Recognition of a thioredoxin surface by a minibinder

The surface covered on Brachionus thioredoxin spans two helices and the edge of a β-sheet. It offers a hydrophobic patch containing a tryptophan, flanked by asparagines on one side and by backbone groups available for hydrogen bonding on the other.

Target sequence: MVVRKVNTINEFNSYLQNPTFKSTVVKFTAQWCGPCRIIQPYFEQLSCSYPSVQFLEVDVDHLPDIMNWAQVRAMPTFTVFKNCIKIQEMVGVDQNELHNLIRKFAF

Starting binder, 89 residues: GYEKSEKAFEKAIEEFKKSGSKDPTEFLRIFARAVIEELGPNIVVVFEVAETAEEAVKQVREFAKKNKKYFSEKAAKKNVERIRKLLNQ

Predicted complex (target, then binder):
Amino acid sequence: MVVRKVNTINEFNSYLQNPTFKSTVVKFTAQWCGPCRIIQPYFEQLSCSYPSVQFLEVDVDHLPDIMNWAQVRAMPTFTVFKNCIKIQEMVGVDQNELHNLIRKFAF
Amino acid sequence: GYEKSEKAFEKAIEEFKKSGSKDPTEFLRIFARAVIEELGPNIVVVFEVAETAEEAVKQVREFAKKNKKYFSEKAAKKNVERIRKLLNQ
């Protein structure tokens, strides 16, 4: 499994500043979010298929400041960053939409 | 004080000039790194794509306003004008 769980703001900043990856996709999730659990195996599958993209998971109850600054208002949200720049996001669990989002930023 | 945030502004302006870039989003990327380096690892820094100088300036101004612990409002206004001029060159 290549998806990394973010535990602190420091880790979040470090992941986003990592020069190895040109793009980072962050799944914003919560324990109470059933759809978040259902899409998780597919998100993990994509992390194996697109090794050039960094895959992160942020629990919004644990790290509410990250959710707030990223302006996330629904679960799940998948947000693409280049460094600390929010580029694009997707809300919901449409697998084709998620695949297309990740493929777009996998160079 | 506000010494660390002033240093972050100076660092970002210098690095952006050296990069040769005219891209407002690139300024925001450089500024984010400078903020993390000078103010520490526990400040959340998230910006959005900026297609114009004004969009980038607005984000810097709002970021400083929401982080008043580290950013003097007066100094932030001065640095925002410097950034606006830099991005419009």
């Amino acid at each position: 499994m290549v998806v990394r769980k973010v535990n602190t703001i420091n880790e979040f900043n470090s992941y986003l500043q990592n020069p190895t990856f040109k793009s980072t996709v962050v799944k914003f999730t919560a324990q109470w979010c059933g759809p978040c659990r259902i899409i998780q195996p597919y998100f993990e599958q994509l992390s194996c298929s697109y090794p050039s993209v960094q895959f992160l998971e942020v629990d919004v109850d644990h790290l509410p400041d990250i959710m707030n600054w990223a302006q996330v208002r629904a679960m799940p949200t998948f947000t693409v960053f280049k460094n600390c720049i929010k580029i694009q996001e997707m809300v919901g669990v449409d697998q084709n939409e998620l695949h297309n989002l990740i493929r777009k930023f996998a160079f | 004080g506000y010494e660390k945030s002033e240093k972050a502004f100076e660092k970002a302006i210098e690095e952006f000039k050296k990069s040769g870039s005219k891209d407002p989003t690139e300024f925001l990327r450089i500024f984010a790194r400078a903020v993390i380096e000078e103010l520490g690892p526990n400040i959340v820094v998230v910006f959005e794509v900026a297609e114009t100088a004004e969009e980038a300036v607005k984000q810097v101004r709002e970021f400083a306003k929401k982080n008043k612990k580290y950013f003097s409002e007066k100094a932030a206004k001065k640095n925002v004008e410097r950034i606006r001029k830099l991005l419009n060159q």

All structures and outcomes here come from computational prediction, and none from an assay.

A binder loop lies across this surface. Its V44 and V46 meet target I9, D65, I66, W69 and F81, while its backbone bonds to target N10, N13, C84 and K86. The binder's second helix covers target N13, Q17 and N83 to I85, and its third helix rests on target W69. Each round mutates the baseline, the best design so far, and is judged against it. Mutations are carried forward only when they produce a new baseline.

1. If R33M/I43F/F47V is engineered into this binder, the target is predicted to find it a far looser partner. In the baseline, binder R33 grazes target Q17, while loop residues I43 and F47 bond through their backbones to target N13, C84 and K86. The variant has no reliable placement. The loop side chains may help position that backbone, but no mutation is isolated.

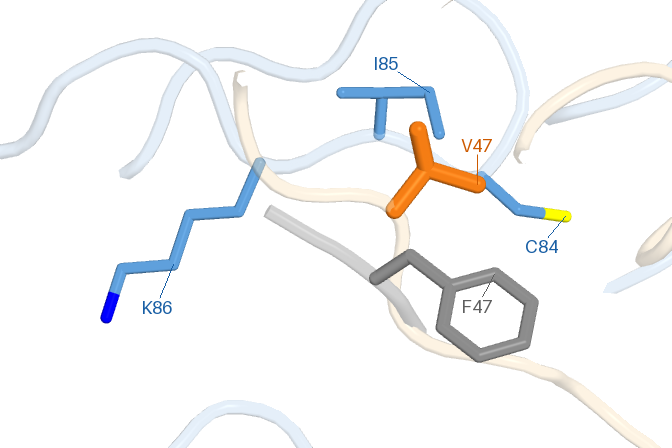
F47V overlaid on the baseline pose near target C84, I85 and K86, with the old side chain gray, the new one orange and target residues blue. Only one of the repeated predictions is pictured each time, with dashes for its possible hydrogen bonds; only those that persist from model to model count as bonds in the text.

2. I36S/N42I leaves a weaker binder in the prediction. I36, on the second helix, lies against target N13 and Q17, which the smaller serine scarcely reaches. Loop position 42 only brushes target I9 either way. The loop gains contacts with target F12 and N13, but binder F63 and K66 lose target W69, so reduced helix packing may outweigh the gains.

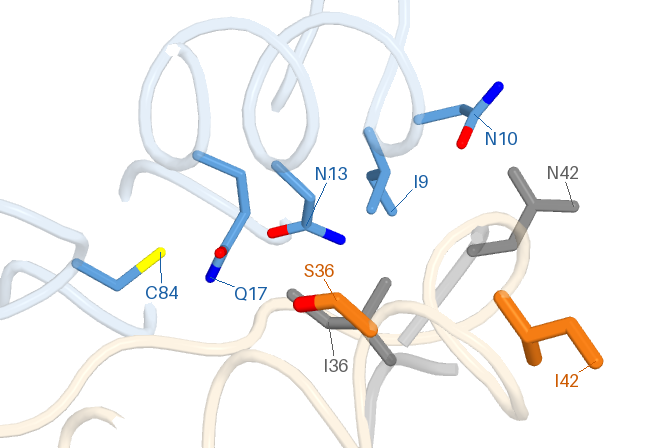
I36S/N42I beside target I9, N13 and Q17.

3. With T25M/R33H, the modelled complex seems much more loosely bound. Both sites are on the second helix, where T25 rests on target I85 and R33 skims target Q17. No dependable pose emerges, and these modest contacts do not explain so large a loss.

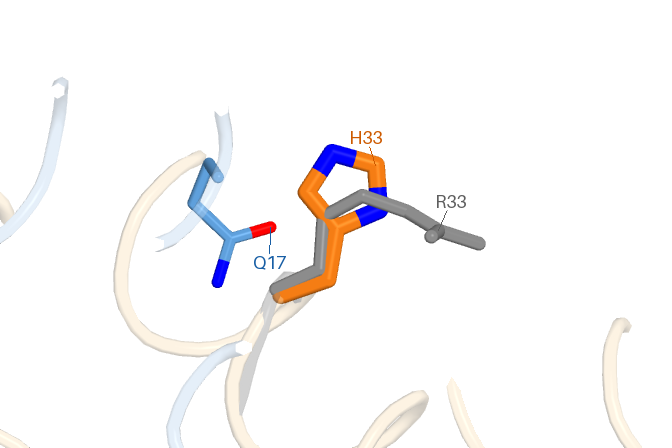
R33H overlaid on the baseline pose near target Q17.

4. If A32M/P41R/V44L is introduced, the target is expected to find the binder a much looser partner. Binder M32 still meets target C84, and R41 adds hydrogen bonds to target N13 and S14. L44 exchanges target D65 for F12, while binder F47 loses its backbone bond to target C84. Larger side chains may shift the loop along the sheet edge, at a cost the new bonds do not repay.

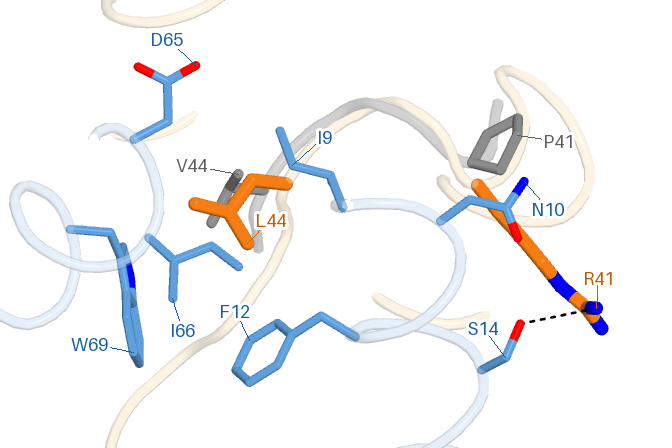
V44L and P41R among target N10, F12, S14 and W69.

5. L28M/E48V/V49I leaves the binder far weaker by prediction. Helix residue L28 and loop residues E48 and V49 lie lightly along the target strand from I85 to I87, with E48 also near target Q71. The variant cannot be placed with confidence, and the slight original contacts do not reveal why.

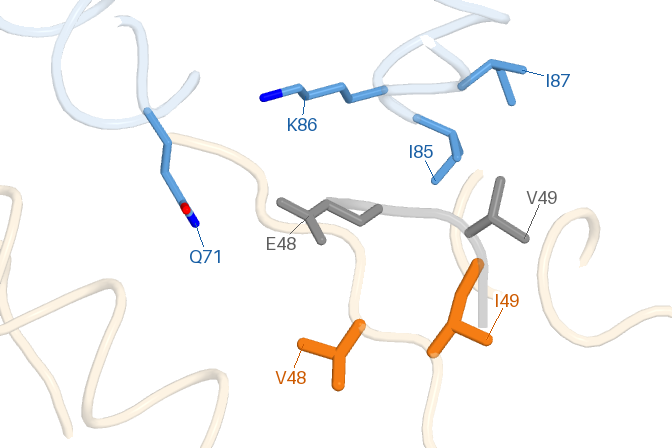
E48V and V49I overlaid on the baseline pose near target Q71, I85, K86 and I87.

6. With A32K/N42Y/I43P, the computed complex seems far more loosely bound. Binder A32 originally fits against target C84, N42 grazes target I9, and the I43 backbone bonds to target N13. Lysine may crowd the alanine's site, while proline restricts the loop and removes an amide hydrogen. Both explanations are tentative because the new pose is uncertain.

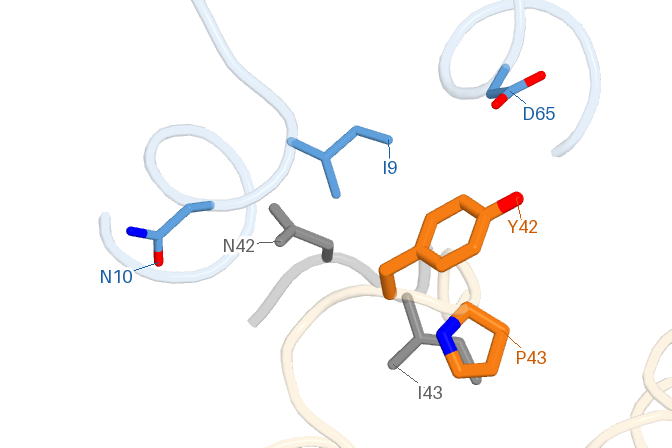
N42Y and I43P overlaid on the baseline pose near target I9, N10 and D65.

7. If R29Y/V44T/V46N is built in, the target is predicted to find a far looser partner. Binder R29, on the second helix, hydrogen-bonds to target N83, and the loop valines cover the hydrophobic patch. No trustworthy pose results. Burying polar threonine and asparagine on that patch is plausibly costly, although losing the arginine may also matter.

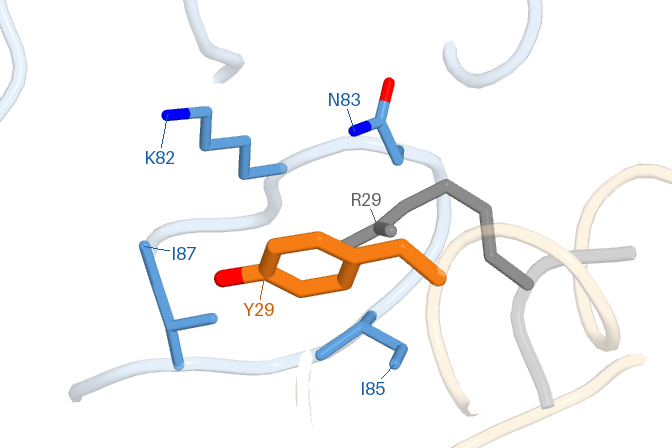
R29Y near target K82, N83, I85 and I87.

8. R29Q/I43L/F47M leaves a much weaker binder in the model. Q29 still lies on target N83 and I85 but lacks arginine's hydrogen bond. L43 and M47 preserve their backbone bonds, and M47 adds contact with target I85. Binder A32 loses target C84, however, and V44 loses target D65. These small losses may accumulate, though none clearly accounts for the size of the drop.

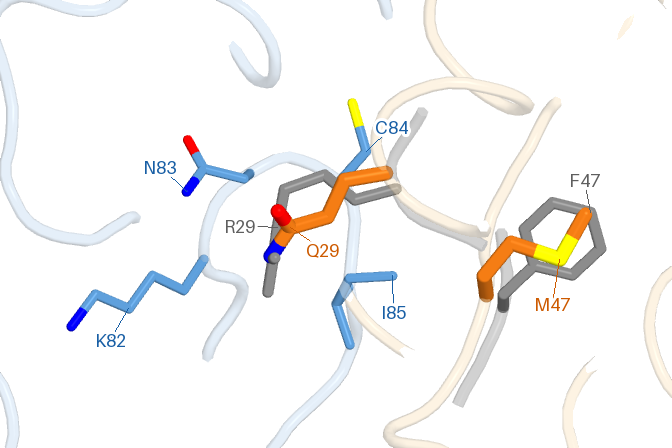
F47M and R29Q beside target N83, C84 and I85.

9. With I36K/E48R/K66R, the predicted complex seems much more loosely bound. In the baseline, I36 covers target N13 and Q17, E48 skims target K86, and K66 lies on target W69. The variant's placement is unreliable. A charge at the packed position 36 is a reasonable suspect, since round 2 also loses ground when this isoleucine is replaced.

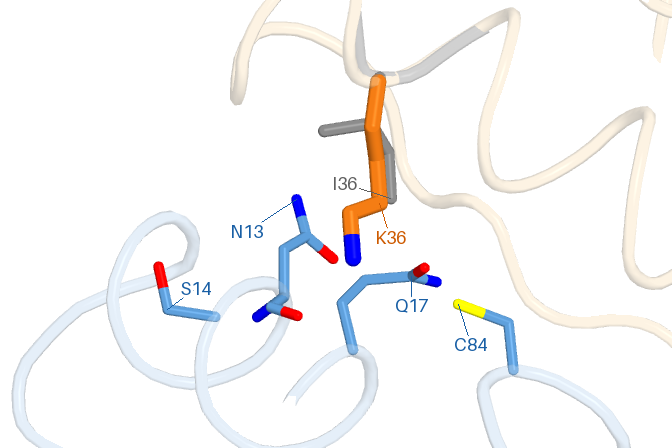
I36K overlaid on the baseline pose near target N13, Q17 and C84.

10. If G40A/P41G is engineered into the loop, the target is expected to find an essentially unchanged partner. Binder P41 packs against target N10 and bonds to its backbone, whereas G41 and the new A40 merely brush it. Binder R29 slips off target I85, but V45 gains packing and a backbone hydrogen bond with target N13. Gains and losses apparently balance.

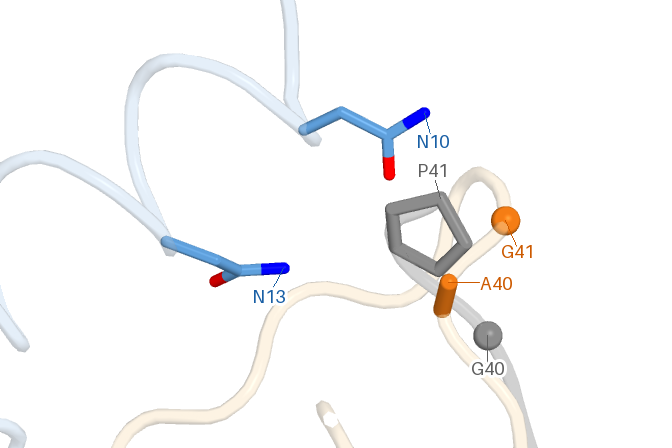
G40A/P41G beside target N10 and N13.

11. K17L/E48R/K66F leaves a stronger binder by prediction, and becomes the baseline. On the third helix, F66 retains lysine's contact with target W69 and adds target N68, as suits a flat ring beside a tryptophan. R48 packs against target K86, which glutamate only grazes, and the loop gains contacts with target F12 and N13. Position 17, on the first helix, has no steady target contact. Broader packing probably helps, though the credit cannot be divided.

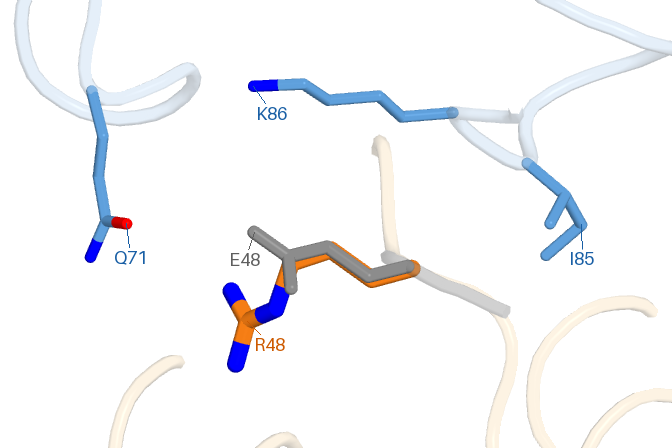
E48R near target Q71, I85 and K86.

12. With P41G/V45A, the modelled complex seems more tightly bound, and both mutations join the baseline. These loop positions keep their backbone bonds to target N10 and N13, respectively, while binder V46 replaces A32 against target C84. Smaller side chains may let the loop settle better. P41G brings no net gain in round 10, so either V45A or the altered background probably matters.

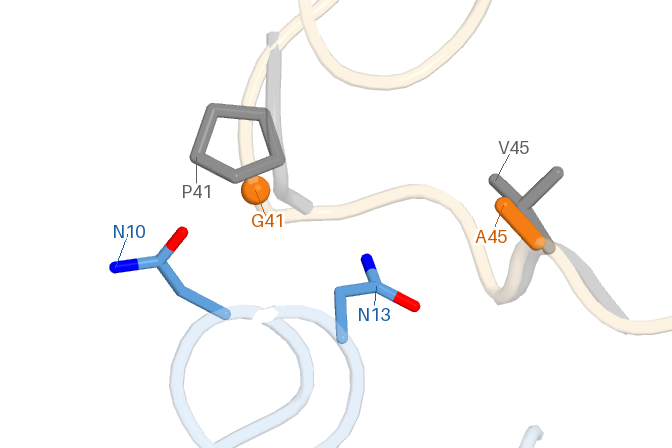
P41G/V45A beside target N10 and N13.

13. If T25L/R33T/I43M is introduced, the target is predicted to find the binder a far looser partner. Baseline T25 contacts target I85, R33 brushes target Q17, and the I43 backbone bonds to target N13. No convincing pose remains. As in round 3, positions 25 and 33 change together, suggesting that at least one matters more than its contacts imply.

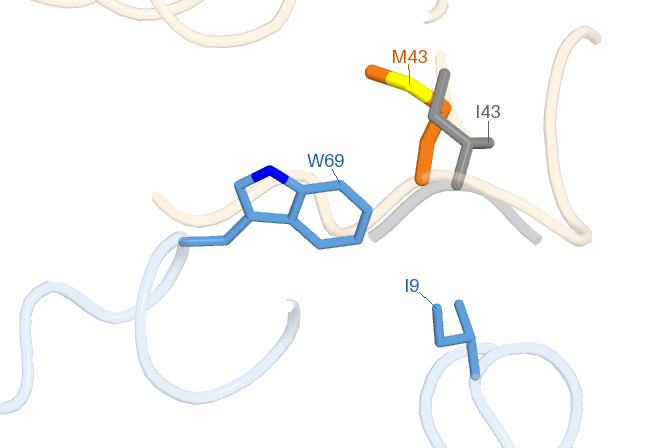
I43M near target I9 and W69.

14. I43M/R48K/A75V leaves the binder stronger in the prediction and sets a new baseline. M43 retains the backbone bond to target N13, K48 eases away from target K86, and fourth-helix position 75 still makes no steady contact. Elsewhere, the backbones of binder G41 and V44 gain bonds to target N13 and W69, respectively, and F66 reaches target D65. The benefit may come from a reseated loop, and I43M is evidently tolerated in this combination.

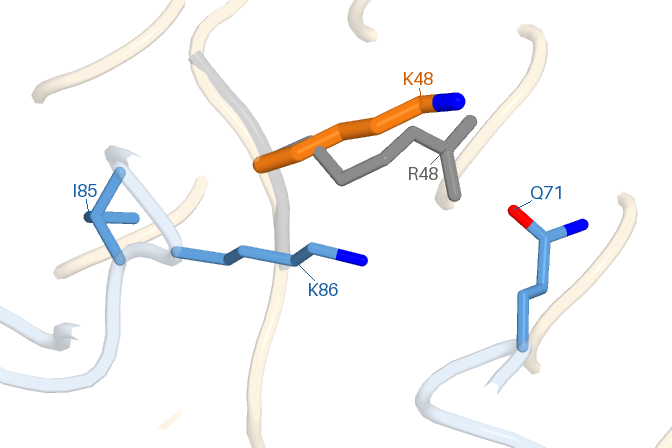
R48K near target Q71, I85 and K86.

15. With G41S/N42W/A45H, the computed complex seems far more loosely bound. Binder G41 and A45 present their backbones to the target's N10 and N13 region, while N42 skims target I9 and N10. All three replacements are larger and may obstruct that close approach, although the variant yields no reliable pose to confirm it.

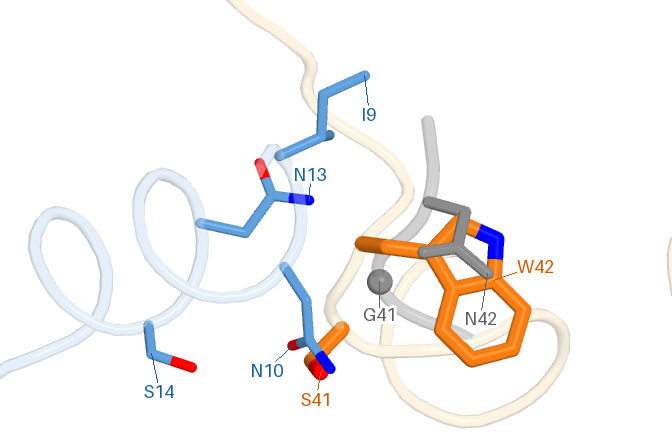
G41S and N42W overlaid on the baseline pose near target I9, N10 and N13.

16. If L28M/V44W/V49L is built in, the target is expected to find a much looser partner. Binder V44 nestles among target I9, F12, D65, I66 and W69, whereas L28 and V49 only graze the target strand. The new pose is uncertain. Tryptophan is probably too large for the valine's site, consistent with the loss accompanying leucine in round 4, though neither is tested alone.

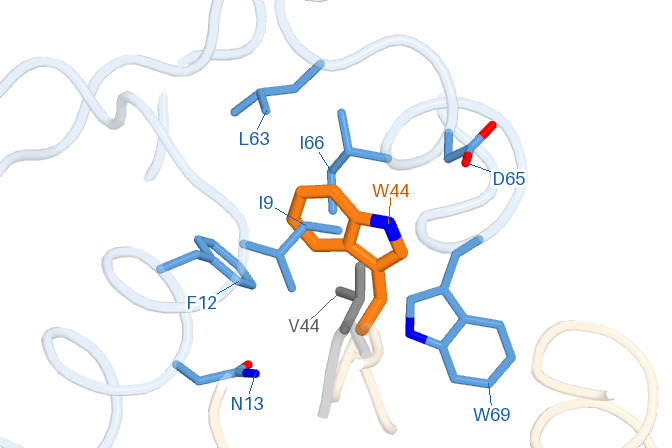
V44W among target I9, F12, D65, I66 and W69.

17. T25S/G41N leaves a weaker binder in the model. Lacking threonine's methyl group, S25 hardly reaches target I85. N41 adds packing and side-chain hydrogen bonds with target N10 and N13, and binder V49 gains a backbone bond to target K86, but V44 loses its bond to target W69. The added polar contacts may not repay these losses and the cost of shedding water.

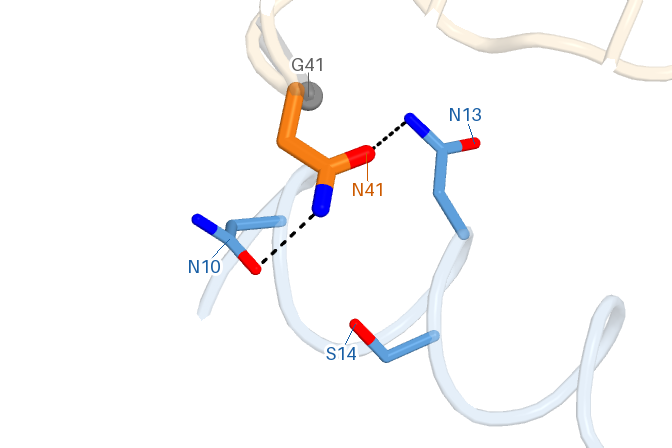
G41N beside target N10, N13 and S14.

18. With L28M/G41P, the predicted complex seems much more loosely bound. Binder position 28 only brushes target I85 before and after. Proline packs against target N10 but forfeits glycine's backbone bonds to target N10 and N13, suggesting that this version of the loop needs flexibility. L28M may contribute too, since every variant containing it fares far worse.

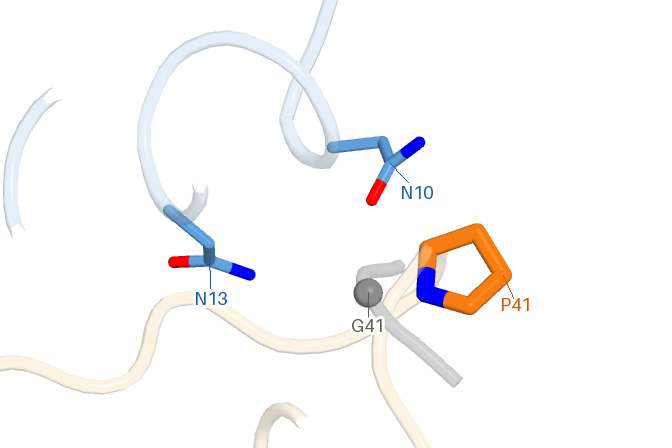
G41P beside target N10 and N13.

The best design is the baseline from round 14, carrying K17L/P41G/I43M/V45A/E48K/K66F/A75V relative to the start. It is predicted to bind far better than the starting binder, and its interface is modelled with confidence.

Final sequence: GYEKSEKAFEKAIEEFLKSGSKDPTEFLRIFARAVIEELGGNMVAVFKVAETAEEAVKQVREFAKFNKKYFSEKVAKKNVERIRKLLNQ

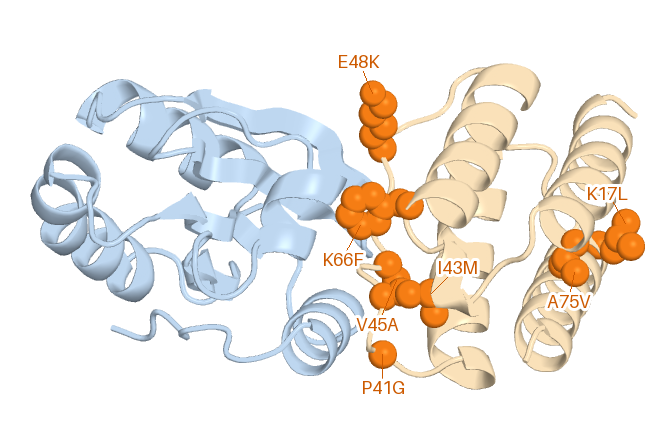
The final complex, with the target pale blue, the binder pale orange and side chains that differ from the start as orange spheres.

The predictions favor a binder whose loop fits closely across this target. Compact hydrophobic side chains, V44 and V46, cover the patch around target I9, F12, I66, W69 and F81. The loop backbone at 41, 43 and 45 engages the target asparagines, N10 and N13, and at F47 it pairs with target C84 and K86. The favored combination has glycine at 41, methionine at 43 and alanine at 45.

Around the loop, the predictions favor aromatic F63 and F66 against target W69, hydrophobic I36 over target N13 and Q17, and retention of T25 and R29 beside target I85 and N83. They disfavor bulk or polarity at binder position 44, polarity at 36 and 46, and larger residues at 41 and 45. Because the mutations arrive in groups, each preference is an inference, but together they suggest that extra contacts are worth little when they disturb the loop's backbone bonds.